A tryptophan on one of the helices of Toyonsin, a protein from Bacillus, offers a binder a broad aromatic surface. Here a nanobody is built around that ring and the neighbouring helices.

Target sequence: MINTAWKIIKALQKYGTKAYNVIKKGGQAMYDSFMAAKAKGWTHAAWWLVEHGSTLGTFYDLLKAAGLID

Starting nanobody: QVQLQESGGGLVQAGGSLRLSCTASGRTSSIFVMGWFRQAPGKEREFVATVLVGDDGADYADSVKGRFTISRDNAKNTVYLQMNSLKPEDTAVYYCAALAVGAGRYAPGQSYWGQGTQVTVSS

This is the structural model for those sequences.
Amino acid sequence: MINTAWKIIKALQKYGTKAYNVIKKGGQAMYDSFMAAKAKGWTHAAWWLVEHGSTLGTFYDLLKAAGLID
Amino acid sequence: QVQLQESGGGLVQAGGSLRLSCTASGRTSSIFVMGWFRQAPGKEREFVATVLVGDDGADYADSVKGRFTISRDNAKNTVYLQMNSLKPEDTAVYYCAALAVGAGRYAPGQSYWGQGTQVTVSS
Repeated sequence: MINTAWKIIKALQKYGTKAYNVIKKGGQAMYDSFMAAKAKGWTHAAWWLVEHGSTLGTFYDLLKAAGLID
Repeated sequence: QVQLQESGGGLVQAGGSLRLSCTASGRTSSIFVMGWFRQAPGKEREFVATVLVGDDGADYADSVKGRFTISRDNAKNTVYLQMNSLKPEDTAVYYCAALAVGAGRYAPGQSYWGQGTQVTVSS
């Protein structure tokens, strides 16, 4: 499952705004919290994903459904 | 489980340098992020430096930027913190931390913390 976290990070890095708009569909409060962590750097974004339980799965499913993750 | 062992702390004069090491053992293949935090007496634990495993990406607290460098030896499952130009304000217990992803896509991840190593910078 380390690959799932990497796929999320790589999709956000690769697709930029398109990928951010996709994960925003998971909820505004969740999105705002993640973006605050990401603003501090990608390692903080990664740390946030691991700490926030099922959010990693939610972001993965949204990105995969949008075709931004294999 | 993951165990983290810090080393390299000690007493140093202001302007000096120290190199901290943290070695991860156990089920290390799921570790995604490693880093250093510190806690001075009477203060909350604060972020110092973090690095992604398998990537050169690193982030630093503003208070240590340009003075501290985090690096990783993937073969040894070890992260290092090179601390230069040390100031009395850097005095704290330094904790190594590692975050591991869960077993399944929806499984929560786990954080692991070392016991800490004391860094004391005298003026």

Every structure and binding outcome here comes from a computer prediction, and none has been measured. Residues are numbered sequentially along each chain, without an antibody numbering scheme, which makes that tryptophan the target's W47. All substitutions are in the binder. Each variant is made from the running best, initially the starting nanobody, and compared with it.

Problem. What happens when L99I and G109R are made together in CDR3?

Solution. The variant ranks lower and is set aside. Binder L99 lay against target W47, V50 and E51, and binder G109 made a backbone-to-backbone hydrogen bond with target V50. The model cannot place the variant reliably. Arginine may crowd that close approach, but either substitution could be responsible.

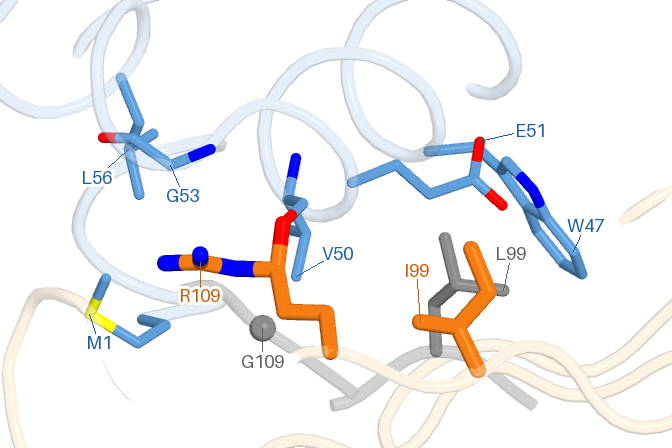
L99I and G109R near target W47, V50 and E51, with old side chains gray, new ones orange and target residues blue. Throughout, dashed lines are the polar contacts of just the one model drawn; the text counts only contacts that most of the models share.

Problem. How does S30M in CDR1 fare alongside G109L?

Solution. This is a predicted loss, and no dependable binding arrangement emerges. Binder S30 only grazed target I2, whereas G109 was bonded to the target's backbone. Both replacements for this glycine add bulk, suggesting limited room, although neither is tested alone.

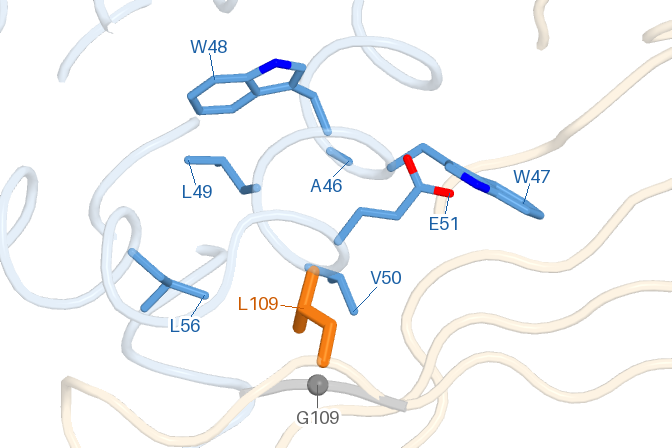
G109L overlaid on the earlier pose, near target W47, V50 and E51.

Problem. What does D59N in CDR2 do, trading an acid for its amide?

Solution. By the model, the variant is less likely to bind. Binder D59 touched target G41 and T43, with hydrogen bonds to T43 and to the backbone of W42 and T43. Asparagine's placement is uncertain. It is similar in size but neutral, so the charged carboxylate may be the better acceptor here.

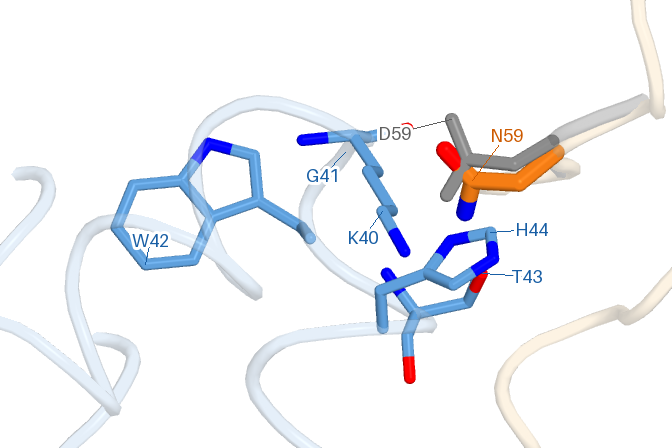
D59N overlaid on the earlier pose, beside target G41, W42 and T43.

Problem. What if CDR2 takes two leucines, T50L and D59L?

Solution. The pair ranks lower. Binder T50 hydrogen-bonded to target T43 and touched W47, while D59 bonded to the same threonine and the nearby backbone. The model finds no convincing fit for the variant. Leucine side chains cannot form hydrogen bonds, which plausibly explains the result without separating the two substitutions.

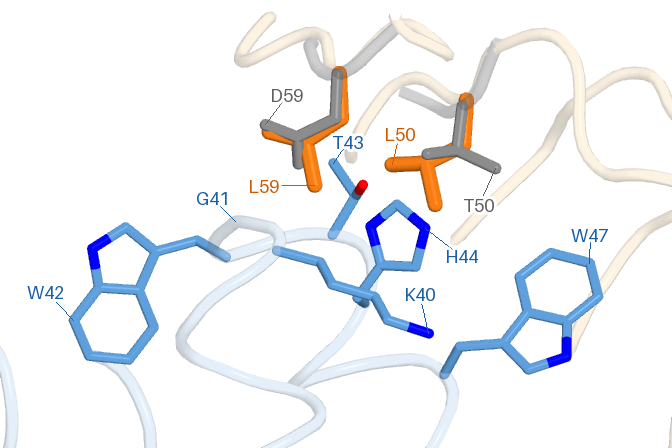
T50L and D59L overlaid on the earlier pose, near target W42, T43 and W47.

Problem. What comes of shortening CDR3 side chains with L99V and V101A?

Solution. The ranking is about level, so the running best stands. Binder V99 keeps target W47 and V50 but loses E51, and A101 still reaches target M1 and I2. The smaller nonpolar groups cover much the same surface, though opposing effects could be cancelling.

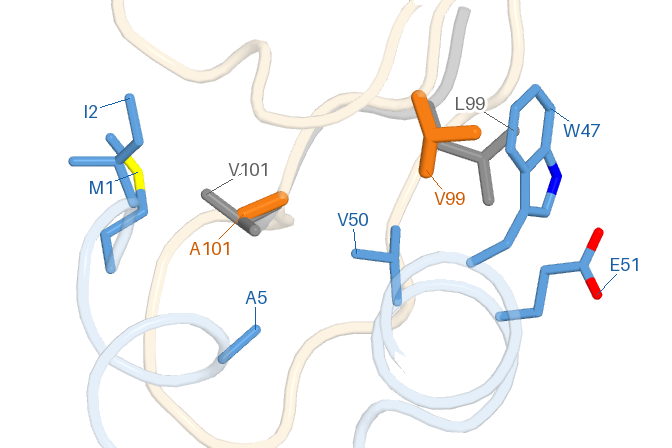
L99V and V101A with target M1, I2, W47 and V50.

Problem. Suppose CDR3's positive charge moves, through V101R and R105M?

Solution. The variant is predicted to bind more weakly, and its position on the target is unresolved. Binder V101 rested against target M1 and I2, while R105 touched target M1, G57 and Y60 and formed a salt bridge with D61. Methionine cannot make that bridge, and arginine puts charge beside nonpolar residues, so either could hurt.

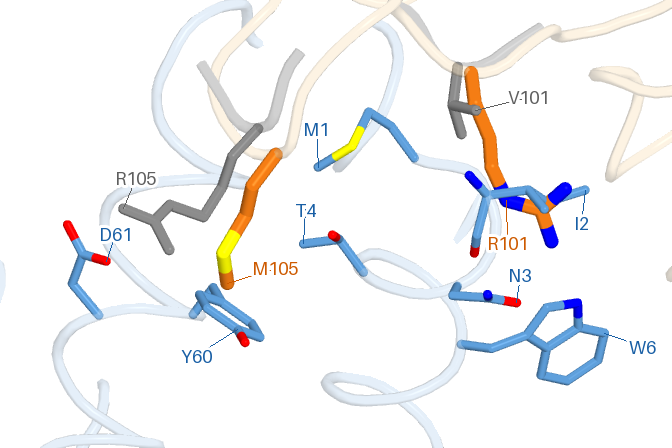
V101R and R105M overlaid on the earlier pose, near target M1, I2, Y60 and D61.

Problem. How does the design respond to G57I in CDR2 with R105K in CDR3?

Solution. It ranks higher, and both substitutions enter the running best. Binder G57 hardly reached target T43, whereas I57 lies against target W42. Binder K105 keeps target Y60 and the D61 salt bridge but leaves target M1 and G57. Elsewhere, binder F32, V33 and T50 lose contact with target I2, A46 and W47, respectively. The new nonpolar contact may help, but this variant cannot apportion the credit.

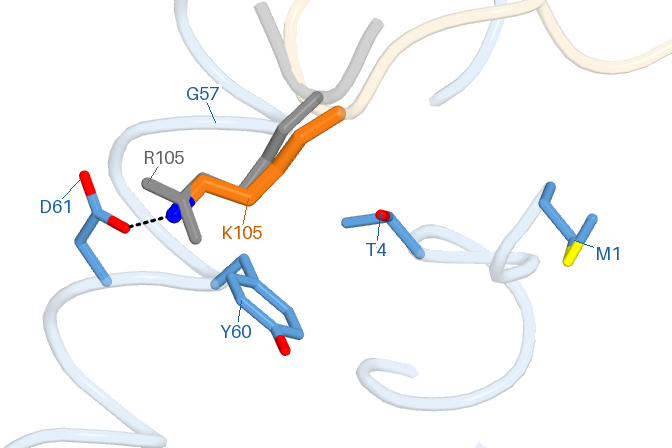
R105K with target M1, G57, Y60 and D61.

Problem. What follows from pairing F32L in CDR1 with D59N?

Solution. The result is a large predicted loss, with no trustworthy model of the complex. Binder F32 sat among target A5, W6, I9 and A46, and D59 held its hydrogen bonds at target W42 and T43. Since D59N already ranked lower alone, this says little about leucine at binder position 32.

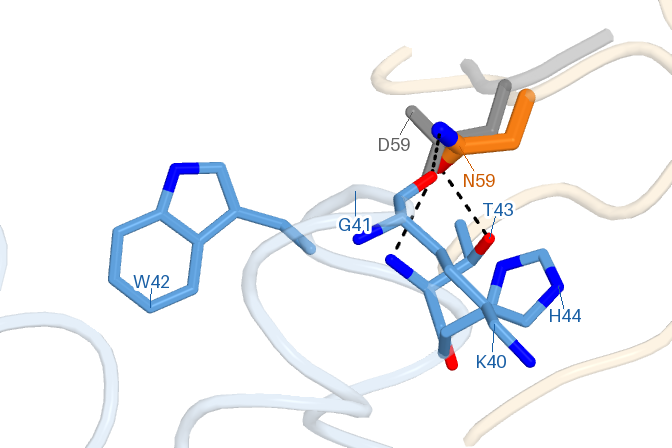
D59N beside target G41, W42, T43 and H44.

Problem. What is the effect of P108N in CDR3?

Solution. The prediction is essentially unchanged, and the substitution is not kept. Binder P108 brushed target V50 and G53. Asparagine finds no lasting partner, although the backbone of binder G104 gains a hydrogen bond to target T4. Removing the rigid proline may let the loop shift without net benefit.

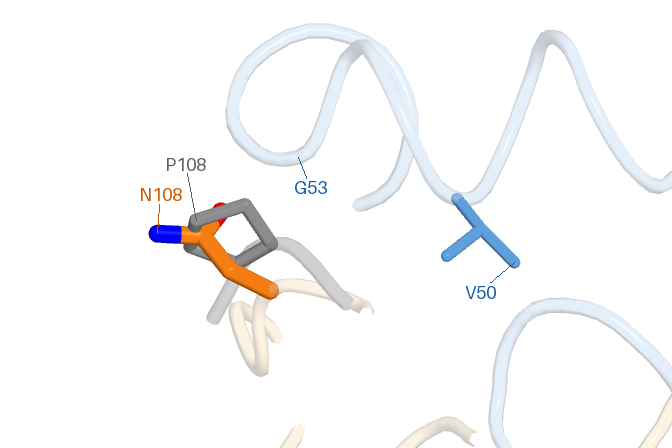
P108N near target V50 and G53.

Problem. How does L99V fare by itself?

Solution. It ranks far higher and becomes the running best. Valine touches target W47 and V50, just as leucine did. Around it, binder F32, V33 and T50 regain target I2, A46 and W47, respectively, while binder I57 loses target W42. The shorter side chain may let its neighbours settle closer. Its earlier neutral result came with V101A and before G57I and R105K, so the benefit may depend on context.

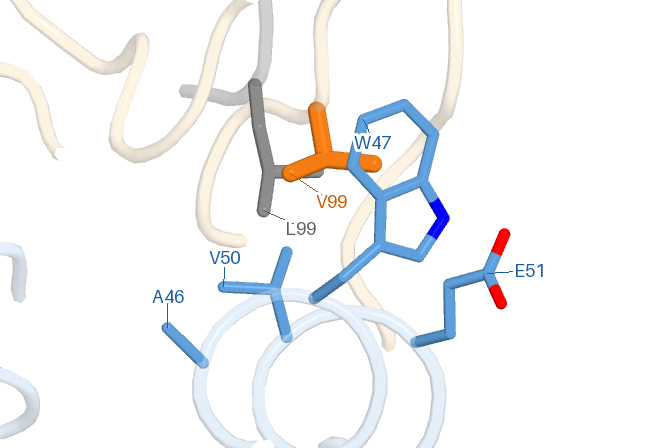
L99V with target A46, W47, V50 and E51.

Problem. What happens when F32L and P108N are combined?

Solution. The variant is predicted to bind more tightly, and both substitutions are carried forward. Binder L32 keeps target I2, W6, A46 and V50 while giving up A5 and I9. Binder N108 now touches target E51 and hydrogen-bonds to the backbone of G53, residues that proline only skimmed. Leucine preserves the nonpolar patch and asparagine adds a polar link, but neither is isolated in this background.

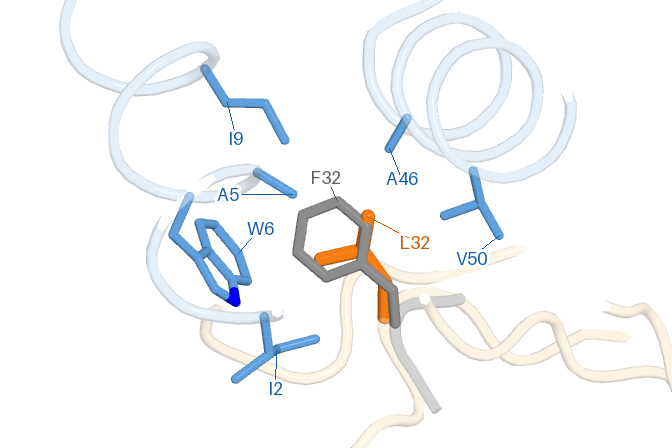
F32L among target I2, A5, W6, I9, A46 and V50.

Problem. What does L32N do in CDR1?

Solution. It makes the design far less likely to bind, by the model, which no longer settles on a placement. Binder L32 nestled among target I2, W6, A46 and V50. Asparagine is similar in size, so the likely cost is burying a polar amide on a surface that accommodates both leucine and phenylalanine.

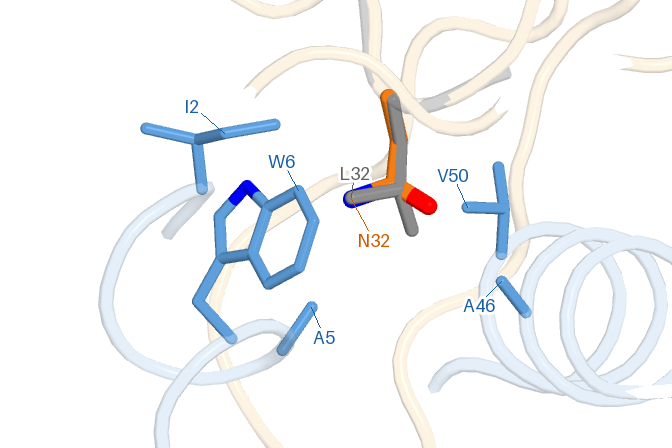
L32N overlaid on the earlier pose, among target I2, W6, A46 and V50.

Problem. What if K105R restores the original arginine in CDR3?

Solution. The variant ranks lower, so lysine stays. Both residues touch target G57 and form the salt bridge with D61. Arginine loses target M1 but adds T4, Y60 and a backbone hydrogen bond with G57. These contacts do not explain the lower rank, and they show that a busier interface need not be favored.

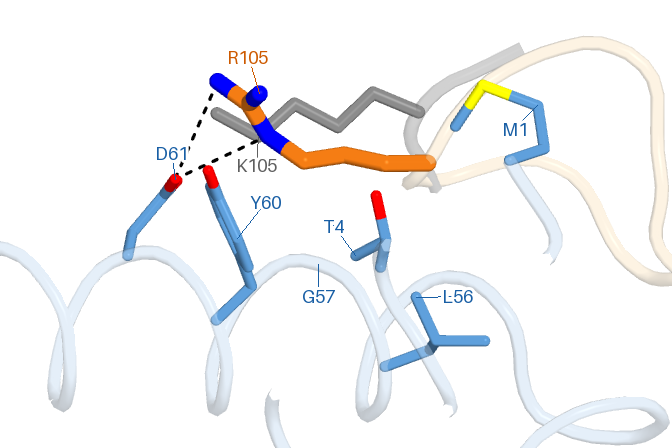
K105R with target M1, T4, G57, Y60 and D61.

Problem. How do V101P and S111T in CDR3 fare together?

Solution. They bring a predicted loss. Binder position 101 gives up target M1 and I2 and only grazes N3 and V50, while T111 rests on target W47, which serine scarcely reached. Binder L32 also loses target I2, and K105 loses M1. Proline may bend the loop away from the target's N-terminus, though the two effects are not separated.

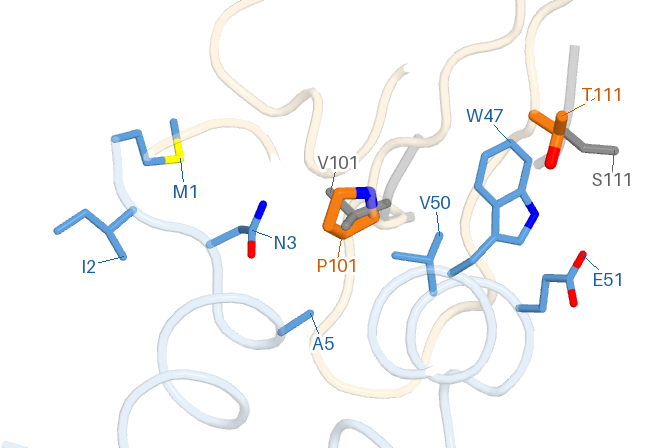
V101P and S111T with target M1, I2, N3, W47 and V50.

Problem. What results from L52I in CDR2 together with Y106P in CDR3?

Solution. The design ranks far lower. Binder I52 keeps target T43 but trades W6 for A46. Binder Y106 touched target S54 and G57 and hydrogen-bonded to D61 and the S54 backbone. Proline, lacking a hydroxyl and a backbone NH, merely touches target G53 and S54. Binder V101 gains target V50, but L32 loses W6, and K105 loses M1 and the D61 salt bridge. Disruption around target W6 and D61 may both contribute.

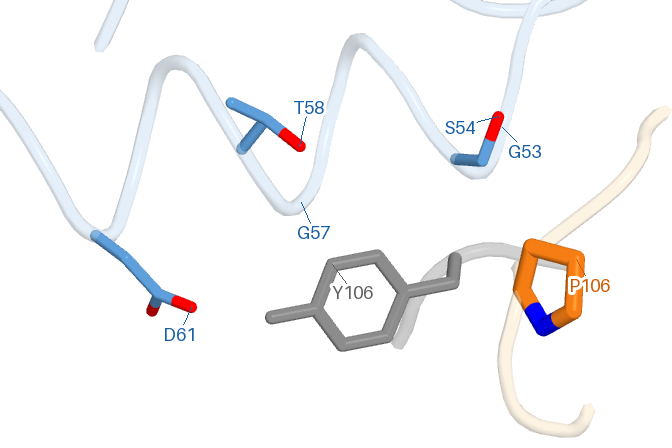
Y106P with target G53, S54, G57 and D61.

Problem. What does D59N do in the present running best?

Solution. Binding is again predicted to be weaker. This time binder N59 keeps the hydrogen bonds to target W42 and T43 and the contact with G41, losing only H44. With those bonds intact, the missing negative charge is a plausible cause, consistent with every replacement tried here.

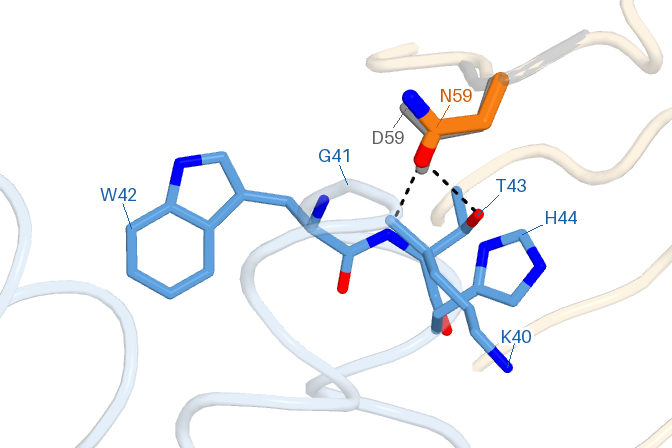
D59N beside target G41, W42, T43 and H44.

Problem. What changes with G102S in CDR3?

Solution. The variant ranks about the same and is not adopted. Serine, like glycine, has only a glancing contact with target M1. Binder N108 gains a hydrogen bond to the backbone of target E51, while L32 loses W6. This peripheral position seems to tolerate a small polar side chain.

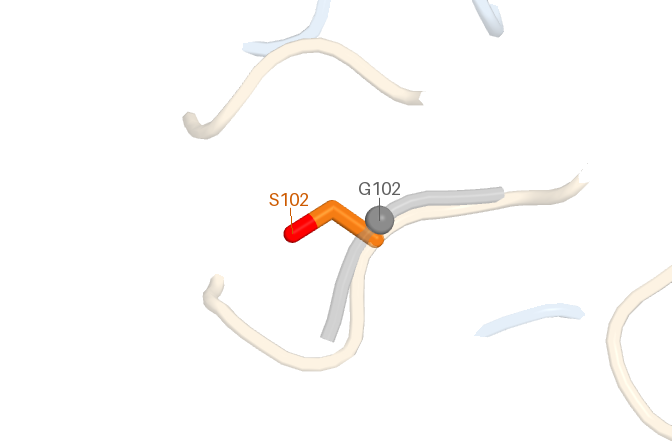
G102S, with no target residue close enough to be drawn.

The overall best carries F32L, G57I, L99V, R105K and P108N. It ranks far higher than the starting nanobody, and its predicted interface is confident.

Final nanobody: QVQLQESGGGLVQAGGSLRLSCTASGRTSSILVMGWFRQAPGKEREFVATVLVGDDIADYADSVKGRFTISRDNAKNTVYLQMNSLKPEDTAVYYCAAVAVGAGKYANGQSYWGQGTQVTVSS

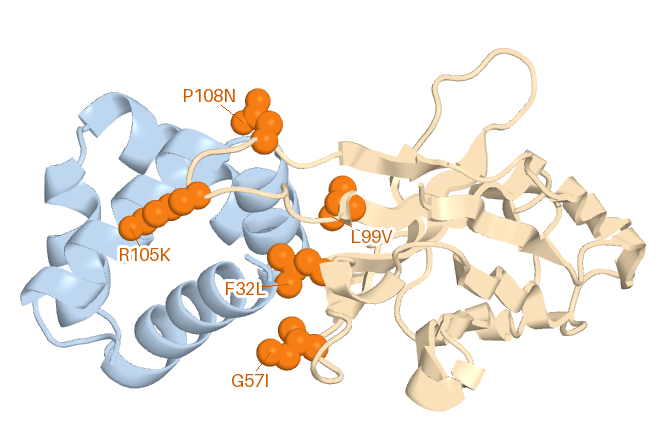
The whole final complex, with the target pale blue, the binder pale orange and side chains that differ from the start as orange spheres.

What does this target want from a binder? The predictions favor nonpolar cover for target W47 and V50, with a compact valine at binder position 99 supported by V33, F37 and A97. They favor a hydrophobic residue such as leucine at binder position 32, against target I2, W6, A46 and V50. The best design also sets binder V101 against target M1 and I2, L52 against W6, and I57 against W42.

Around that core, the predictions favor matched polar groups. Aspartate at binder position 59 bonds to target W42 and T43, with binder T50 also bonding to T43. Lysine is preferred to arginine at binder position 105, where it shares target D61 with binder Y106. Binder D55 pairs with target K10, though it was never varied, and binder N108 and G109 bond to the target's backbone.

The clearest things to avoid, by these predictions, are a polar amide at binder position 32 and a neutral residue at 59. Bulk at binder position 109, proline at 101 or 106, and loss of the charge at 105 also look unfavorable, although each was seen only alongside another substitution.